# Nanobody variants against an Actinomycetes glyoxalase

The starting design was a 113-residue nanobody (VHH) directed at a glyoxalase from Actinomycetes. All structures and binding outcomes here came from computational modelling, with nothing measured. Residues are numbered sequentially along each chain, not by an antibody scheme.

Target: MFKTVLTVVEDLAAAKAAWSAILGDPSTDSPYYVGWTDGDHEVGLTPVQDPADKGSVAYWHTSDIDAAMSGVVDAGGSRVKEPQDVGGGRLVAVVADPEGNRIGLIQDPA

Starting design: DVQLQASGGGSVQAGGSLRLSCVASQNGIDRFVMGWYRQVPGSQRERVALIGFFLINYAGSVEGRFTISRDNAKNSIYLQMNNLKPEDSAVYYCRADRKTPYWGQGTQVTVSS

This is the structural model for those sequences.
């Protein structure tokens, strides 16, 4: 189910100020990641590394990230970023629908 | 307050490997952005690697050679440093970020030509 929106930005301080006007003080505030949590959901900001990553991507939890990615491809989409372990066994990937809209996927360990 | 203890530093020849460890005094390190920074005398601490909720971030100078990892059960992060170069010589610091940063003590890494 819906887990997080990650927004990749060029100016983290400016984005933090804008999002704080809506969400209040961040629960995580570092030079490389700013985040707000509401229960199991999160809004995150991070500085751009690859210009192709710029913008907002919503991430959904899945119990089988490879099956979810294959299903999107079978429906006419594409694989944008292959699954990567981002620590503690959490896998993160990105697919796109046929129009190029990005869809983020998170698989947490059982 | 989180206390961080870094270890694993030492001396190694160029091309060698080292593994740094950082142990947190409290549970729940998965709720922090954790990372490694390094400092040479006369310079500011620079980011080496970060591990957060959805992404791992490396400085360009170490990408492909260093690997950060997190073991939540052991309240630890690690930095595997491969193919070390003399310019990697520095004091390495562990850091944890939530609303405020916490720093560990440094561990010296020295890479000989």
């Amino acid at each position: 189910m819906f887990k997080t929106v990650l927004t990749v930005v060029e100016d983290l301080a400016a984005a933090k100020a804008a999002w704080s006007a809506i969400l209040g003080d961040p629960s995580t505030d570092s030079p490389y990641y700013v985040g707000w949590t509401d229960g199991d959901h999160e809004v995150g900001l991070t500085p751009v590394q690859d210009p192709a990553d710029k913008g907002s991507v919503a991430y959904w939890h899945t119990s089988d990230i490879d099956a979810a990615m294959s299903g999107v491809v079978d429906a006419g989409g594409s694989r944008v970023k292959e699954p990567q372990d981002v620590g503690g066994g959490r896998l993160v990937a990105v697919v796109a629908d046929p129009e190029g809209n990005r869809i983020g996927l998170i698989q947490d360990p059982a | 307050d989180v206390q961080l203890q870094a270890s694993g530093g030492g001396s190694v020849q160029a091309g060698g490997s080292l593994r740094l460890s950082c142990v947190a005094s409290q549970n729940g390190i998965d709720r922090f952005v954790m990372g490694w920074y390094r400092q040479v005398p006369g310079s500011q601490r620079e980011r080496v690697a970060l591990i957060g909720f959805f992404l791992i971030n490396y400085a360009g100078s170490v990408e492909g050679r260093f690997t950060i990892s997190r073991d939540n059960a052991k309240n630890s992060i690690y930095l595997q440093m491969n193919n070390l170069k003399p310019e990697d010589s520095a004091v390495y610091y562990c850091r944890a970020d939530r609303k405020t940063p916490y720093w560990g003590q440094g561990t010296q890494v020295t890479v000989s030509s």

The nanobody sat mainly against the target's strands. In CDR2, Phe54 lay among target Thr4, Leu6, Tyr33, Val92 and Ile106, while Phe53 met target Thr28, Tyr33 and Glu42. Binder Ile51 and Ile56 covered target Val86, and binder Arg47 and Leu50 flanked target Tyr32. CDR3 followed the target's Ser27–Ser30 stretch, with Arg98 hydrogen-bonded to Asp29, backbone to backbone. Each variant was made from the best design so far and compared with it.

## Phe53→Asp + Arg98→His

With Asp53 in CDR2 and His98 in CDR3, the nanobody was predicted to bind more weakly. It could not be placed reliably, so its new contacts were unknown. Aspartate put a negative charge where a ring had lain beside target Glu42, a plausible source of repulsion, though the histidine may also have contributed.

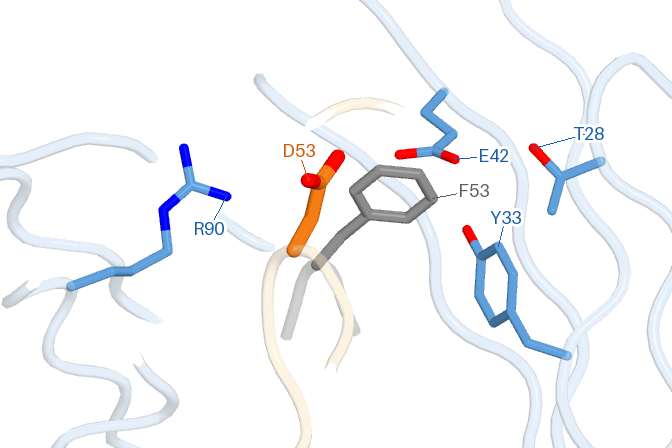
Phe53→Asp beside target Thr28, Tyr33, Glu42 and Arg90, with the old side chain gray, the new one orange and target residues blue. Here and below, any dashes link polar atoms that lie close in one sampled model; the description keeps to bonds found in a majority of the models.

## Phe53→Glu + Ile56→Lys + Arg98→His

Combining Glu53, Lys56 and His98 weakened predicted binding. Again the model found no dependable placement. Glutamate posed the same possible conflict with target Glu42, and lysine introduced a charge where isoleucine had covered the nonpolar target Val86.

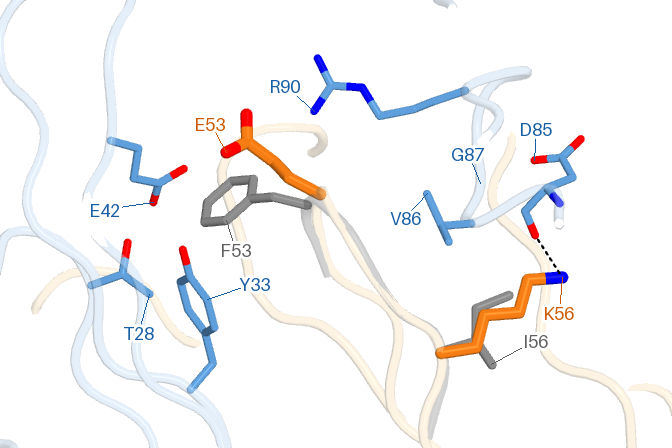
Phe53→Glu and Ile56→Lys near target Tyr33, Glu42 and Val86.

## Phe53→Trp + Ile56→Val + Asp97→Leu

The variant carrying Trp53, Val56 and Leu97 was predicted to bind much more weakly, and its position on the target was uncertain. Tryptophan added bulk near target Tyr33, while leucine removed a polar CDR3 group beside target Ser30. Either could have hurt, but no contacts were available to tell.

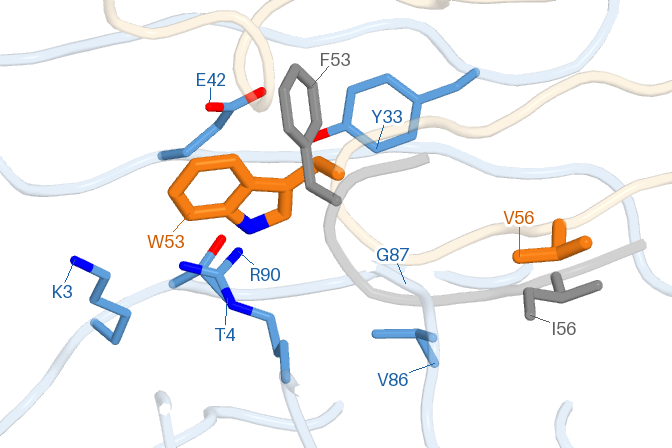
Phe53→Trp and Ile56→Val near target Tyr33, Glu42 and Val86.

## Ile51→Leu + Arg95→Gln

Leu51 in CDR2 and Gln95 in CDR3 gave tighter predicted binding, and both were carried forward. Their own contacts did not explain it: leucine only grazed target Val86 and Gly87, and glutamine lost arginine's faint contact with target Pro31.

The gains lay elsewhere, suggesting a small adjustment in fit. Binder Arg70 reached target Gly87, and binder Arg98 met target Thr28 and hydrogen-bonded to the Ser27 backbone, although binder Val33 drew away from target Tyr33.

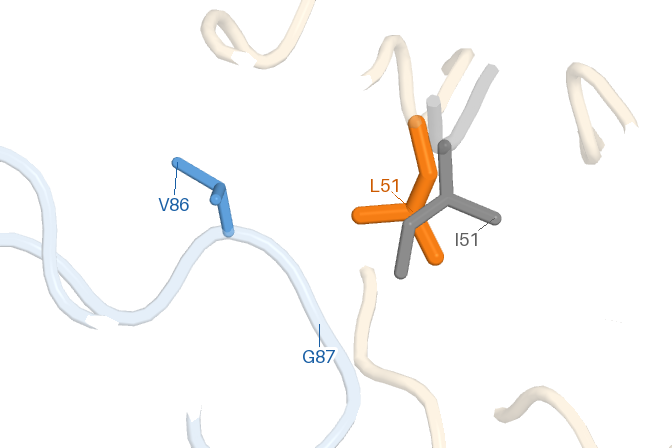
Ile51→Leu beside target Val86 and Gly87.

## Leu55→Lys + Asn57→Pro

Placing Lys55 and Pro57 in CDR2 produced a variant predicted to bind more weakly. Lysine left the nonpolar target Leu6 for Val86. Proline stayed against target Gln49 but lacked the amide with which asparagine had hydrogen-bonded to it. The backbone bond from binder Arg70 to target Gly88 also disappeared, so lost hydrogen bonding may have contributed.

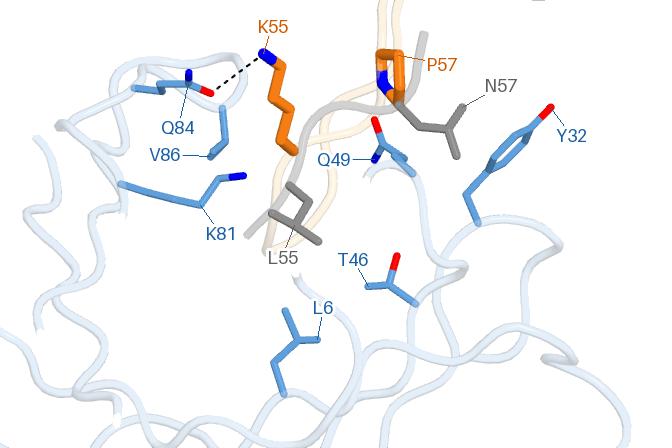
Leu55→Lys and Asn57→Pro with target Leu6, Gln49 and Val86.

## Phe53→Tyr + Asp97→Ser

Predicted binding fell sharply with Tyr53 and Ser97. The tyrosine lay against target Glu42 and Arg90 instead of Tyr33, perhaps because its hydroxyl favored polar neighbors. In CDR3, the smaller serine only brushed target Ser30, and adjacent Arg98 lost its bond to the target's Ser27 backbone.

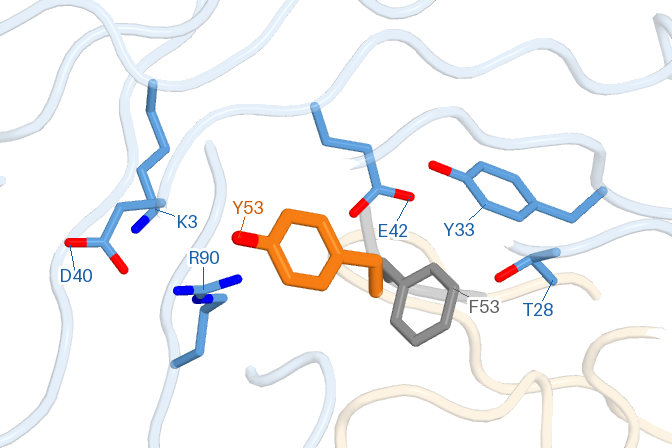
Phe53→Tyr among target Tyr33, Glu42 and Arg90.

## Ile56→Phe + Asn57→Asp

The CDR2 pair Phe56 and Asp57 was predicted to bind more weakly. Aspartate preserved the hydrogen bond to target Gln49. Phenylalanine, however, gave up isoleucine's contact with target Val86 and merely skimmed Gln49, Gln84 and Asp85. A flat ring may have fitted less well here than a branched chain, although the added charge could also have mattered.

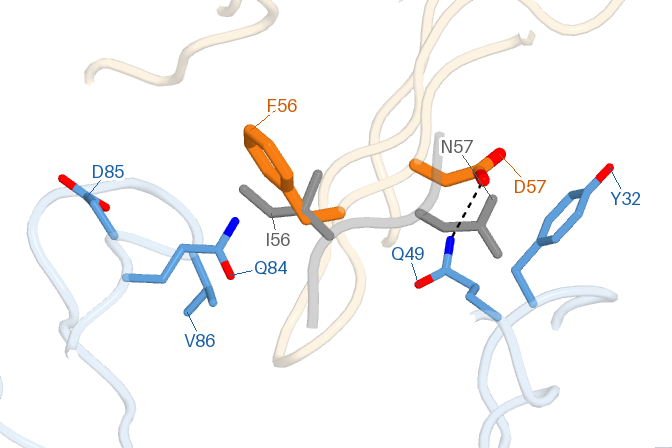
Ile56→Phe and Asn57→Asp near target Gln49, Gln84, Asp85 and Val86.

## Leu50→Glu + Ile56→Ser

Weaker binding was predicted for Glu50 with Ser56. Glutamate still lay against target Tyr32, but set a charge beside its ring. Serine, small and polar, no longer reached target Val86, and binder Asn57 lost its bond to target Gln49. Both mutations removed nonpolar surface, a likely cost.

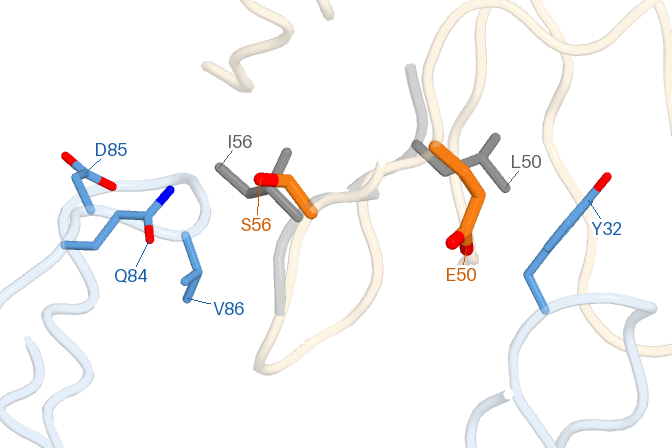
Leu50→Glu and Ile56→Ser near target Tyr32, Gln84 and Val86.

## Phe54→Asp + Ile56→Met

With Asp54 and Met56, the design was expected to bind more weakly. Methionine kept contact with target Val86 and added Gln84. Aspartate made only glancing contacts in the patch formed by target Thr4, Leu6 and Ile106, where phenylalanine had rested. A short, charged side chain on this largely nonpolar surface was the likelier problem.

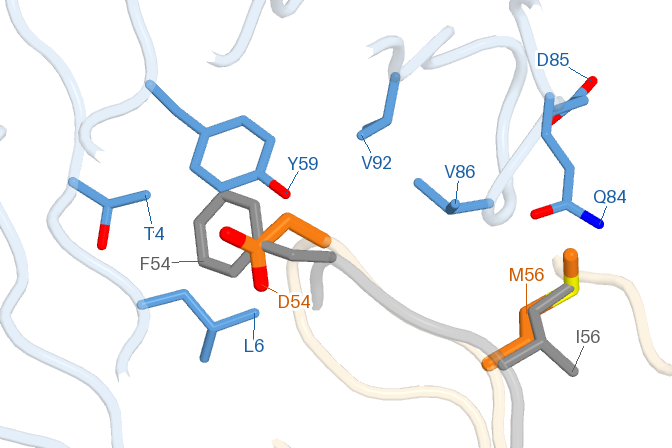
Phe54→Asp and Ile56→Met with target Thr4, Leu6, Gln84 and Val86.

## Leu51→Arg + Phe54→Trp

Arg51 and Trp54 together were predicted to bind more weakly. Yet arginine hydrogen-bonded to the target backbone at Asp85 and Val86, and tryptophan spread to target Tyr33, Tyr59 and Val92 and bonded to Glu42. Their bulk may have displaced neighbors, since binder Phe53, Ile56 and Arg70 lost target Tyr33, Val86 and Gly87, respectively.

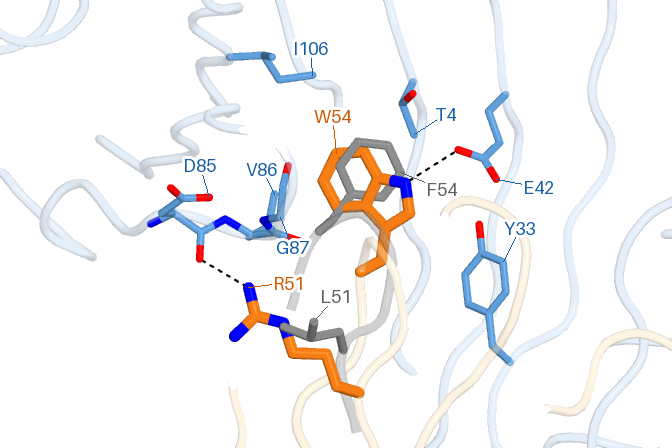
Leu51→Arg and Phe54→Trp near target Thr4, Tyr33, Glu42, Asp85 and Val86.

## Leu51→Ile + Phe53→Pro

Restoring Ile51 alongside Pro53 left predicted binding about the same, and the pair was not adopted. Isoleucine grazed target Val86 and Gly87 as leucine had, and proline retained the contact with target Tyr33. Position 53 therefore seemed able to use a compact nonpolar ring in place of an aromatic one.

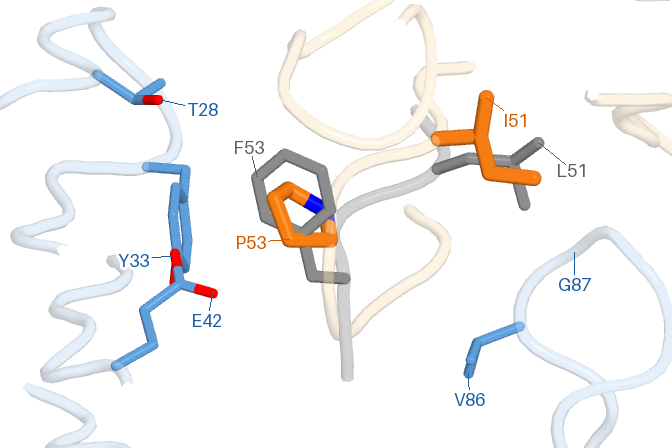
Leu51→Ile and Phe53→Pro near target Tyr33, Val86 and Gly87.

## Val33→Leu + Leu55→Phe

With Leu33 in CDR1 and Phe55 in CDR2, the nanobody was predicted to bind more tightly, and this became the best design so far. The longer leucine settled against target Thr28 and Tyr33, which valine had hardly reached. Phenylalanine traded target Leu6 for Tyr33 and Thr46, and the backbone of binder Phe53 bonded to target Arg90.

Fuller nonpolar cover around the target's Tyr33 may have outweighed the losses, which included binder Arg70's bond to target Gly88.

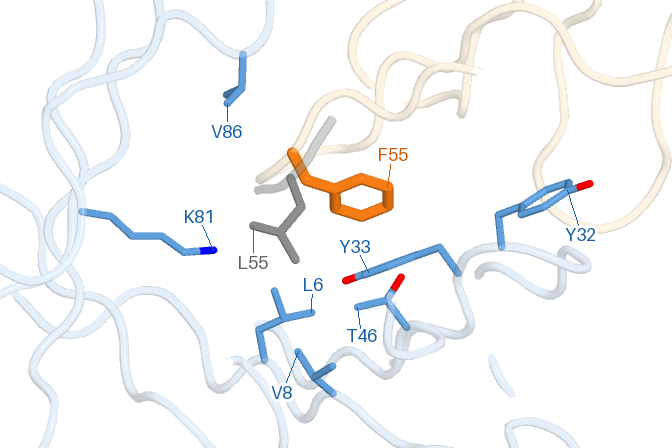
Leu55→Phe among target Leu6, Tyr33 and Thr46.

## Phe54→Val + Gln95→Arg + Pro101→Ser

Val54 in CDR2, with Arg95 and Ser101 in CDR3, lowered predicted affinity. Valine added target Leu6, Tyr59 and Val92 to its contacts, but binder Phe53 left target Tyr33 and binder Phe55 left target Thr46. Neither CDR3 position touched the target consistently, before or after, so any effect there was probably indirect.

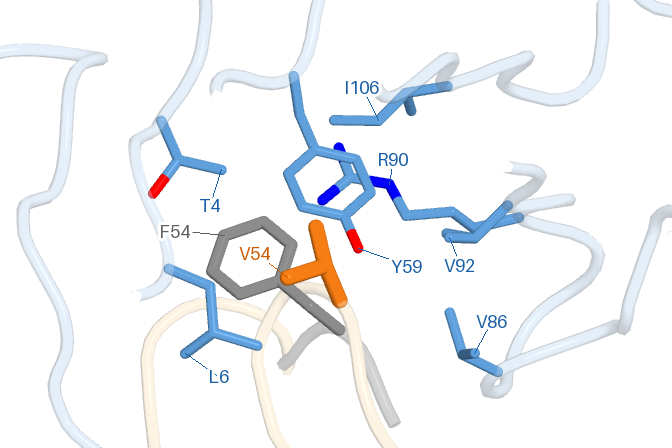
Phe54→Val among target Thr4, Leu6, Tyr59, Val92 and Ile106.

## Leu50→Arg + Arg98→Leu + Lys99→Tyr

A large drop in predicted affinity followed from Arg50, Leu98 and Tyr99, and no reliable complex emerged. Binder Arg98 and Lys99 had run along target Pro26–Asp29, bonding to its backbone. Replacing both removed flexible, positive side chains from an acidic neighborhood, while Arg50 put a charge where leucine had met target Tyr32. These possible costs could not be separated.

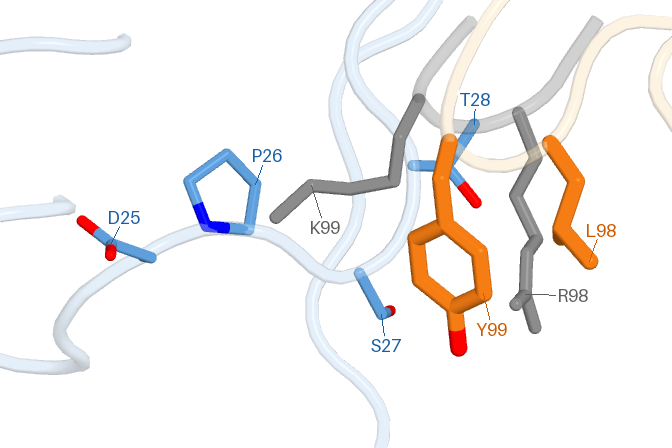
Arg98→Leu and Lys99→Tyr near target Asp25, Pro26, Ser27 and Thr28, with the variant overlaid on the earlier design's pose.

## Asn57→Thr + Arg98→Ser + Lys99→Tyr

The combination of Thr57, Ser98 and Tyr99 was predicted to bind far more weakly. Serine kept the backbone pairing with target Asp29 but lost Thr28, and tyrosine lay against Asp29 without lysine's bond to the target's Pro26 backbone. Hydrogen bonds from binder positions 57 and 47 to target Gln49 and Tyr32 also vanished. Backbone pairing alone was apparently not enough.

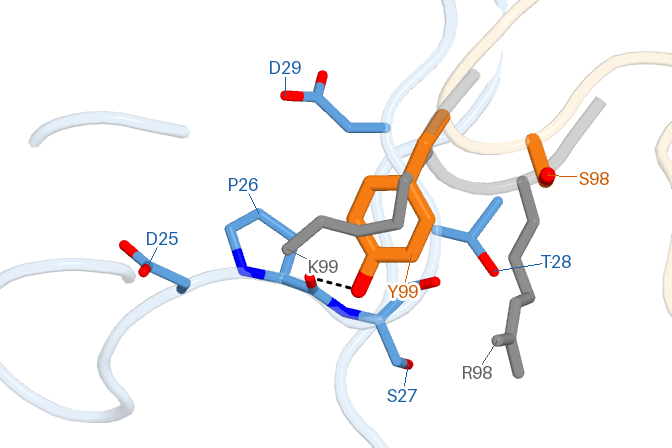
Arg98→Ser and Lys99→Tyr along target Pro26, Ser27, Thr28 and Asp29.

## Gly52→Ala + Gln95→Arg

Ala52 in CDR2 plus Arg95 in CDR3 was predicted to bind more weakly. Neither made more than faint contact, with target Tyr33 and Pro31 respectively. However, binder Leu33 lost target Thr28, and binder Phe55 moved from target Tyr33 to Leu6. Alanine may have restricted the loop, or the returning arginine may have shifted the fit.

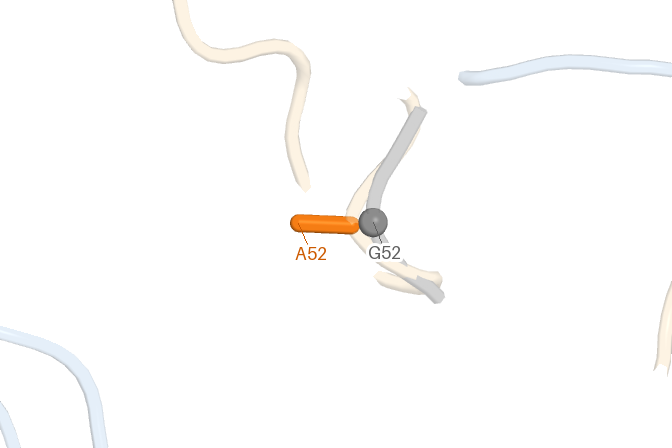
Gly52→Ala, with no target residue near enough to be drawn.

## Leu33→Phe + Arg98→Tyr + Lys99→Arg

For Phe33, Tyr98 and Arg99, the prediction was much weaker binding, with no trustworthy placement. Aromatic rings replaced both the leucine and the arginine that had touched target Thr28, possibly crowding it. Keeping a positive charge at binder position 99 did not make up for the other changes.

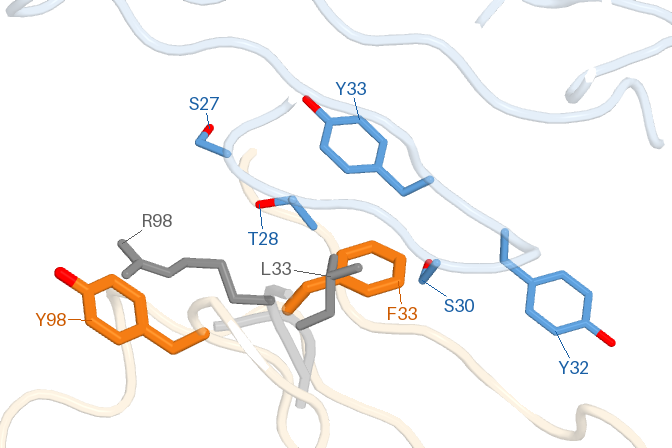
Leu33→Phe and Arg98→Tyr near target Ser27, Thr28, Ser30 and Tyr33.

## Phe54→Leu + Phe55→Ile + Ile56→Val

Leu54, Ile55 and Val56, consecutive in CDR2, tightened predicted binding and were kept. Leucine retained target Thr4 and Ile106 and added Tyr59, while isoleucine kept target Thr46 but released Tyr33. Valine touched target Gln84 as well as Val86, and its backbone bonded to target Gln49.

Binder Leu51 also closed onto target Val86 and Gly87, and binder Leu33 moved to target Tyr32. Smaller, still nonpolar side chains may have let the loop seat better, though no single mutation could be credited.

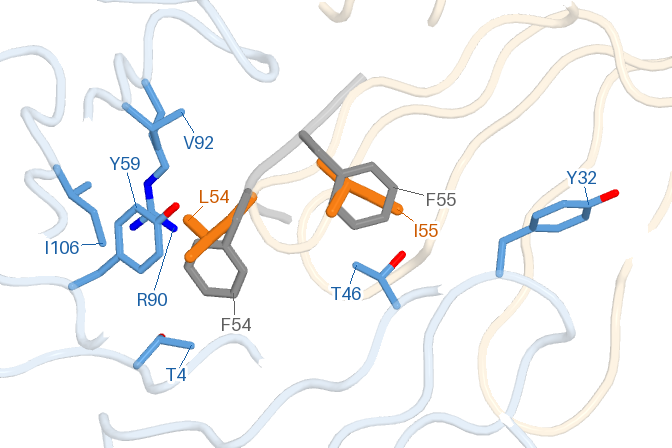
Phe54→Leu and Phe55→Ile with target Thr4, Thr46, Tyr59 and Ile106.

## Leu50→Val + Phe53→Trp + Leu54→Phe

The variant with Val50, Trp53 and Phe54 was predicted to bind more weakly. Valine kept target Tyr32, and tryptophan kept target Thr28 and Tyr33 while its backbone bonded to Arg90. Phenylalanine exchanged target Tyr59 for the charged Lys3 and Glu42, and binder Val56 lost target Gln84 and Val86. The larger rings may have pushed the loop out of position.

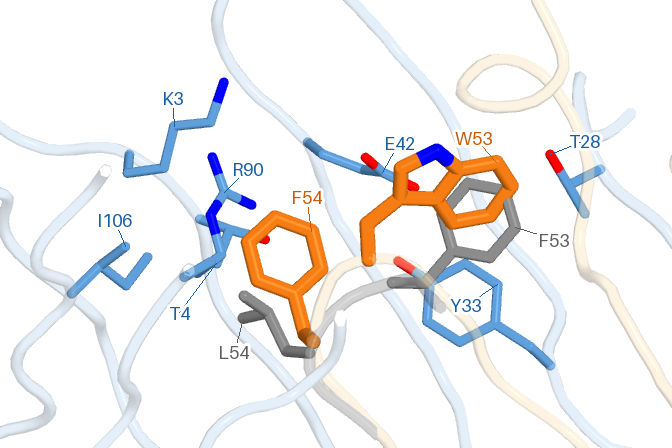
Phe53→Trp and Leu54→Phe near target Lys3, Thr4, Thr28, Tyr33 and Glu42.

## The resulting design

The best design overall carried Val33→Leu + Ile51→Leu + Phe54→Leu + Leu55→Ile + Ile56→Val + Arg95→Gln. It was predicted to bind far more tightly than the starting design, with moderate confidence in the modelled interface.

Final design: DVQLQASGGGSVQAGGSLRLSCVASQNGIDRFLMGWYRQVPGSQRERVALLGFLIVNYAGSVEGRFTISRDNAKNSIYLQMNNLKPEDSAVYYCQADRKTPYWGQGTQVTVSS

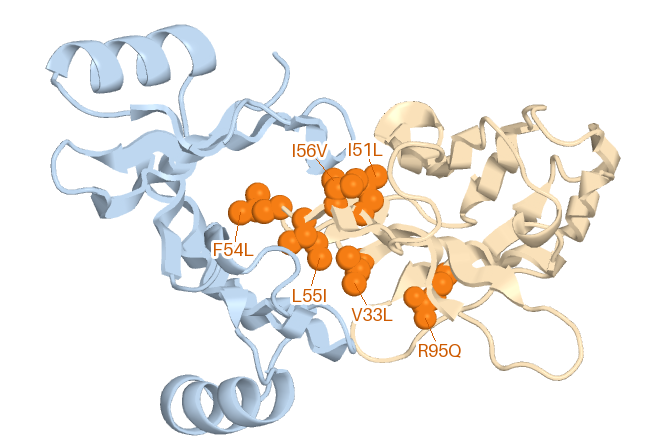
The whole final complex, with the target pale blue, the binder pale orange and side chains that differ from the start as orange spheres.

## What the predictions favor on this target

Because mutations came in groups, these preferences are inferences. The predictions favored a nonpolar CDR2 with modestly sized side chains: Leu54 against target Thr4, Tyr59 and Ile106, Ile55 against target Thr46, and Leu51 and Val56 around target Val86. Binder Phe53 suited target Thr28 and Tyr33, with proline apparently tolerated. Binder Leu33, Arg47 and Leu50 surrounded target Tyr32.

Polar contacts bordered this core. Binder Asn57 hydrogen-bonded to target Gln49, and framework Arg70 to the target's Gly87 backbone. In CDR3, the predictions favored keeping Asp97 for target Ser30, and the long, basic Arg98 and Lys99 along target Pro26–Asp29, with glutamine preferred to arginine at binder position 95.

Changes to avoid, judging by the variants predicted to bind more weakly, included new charges in CDR2, tryptophan or tyrosine at binder position 53, tryptophan at 54, and any of the tested replacements for Asp97, Arg98 or Lys99.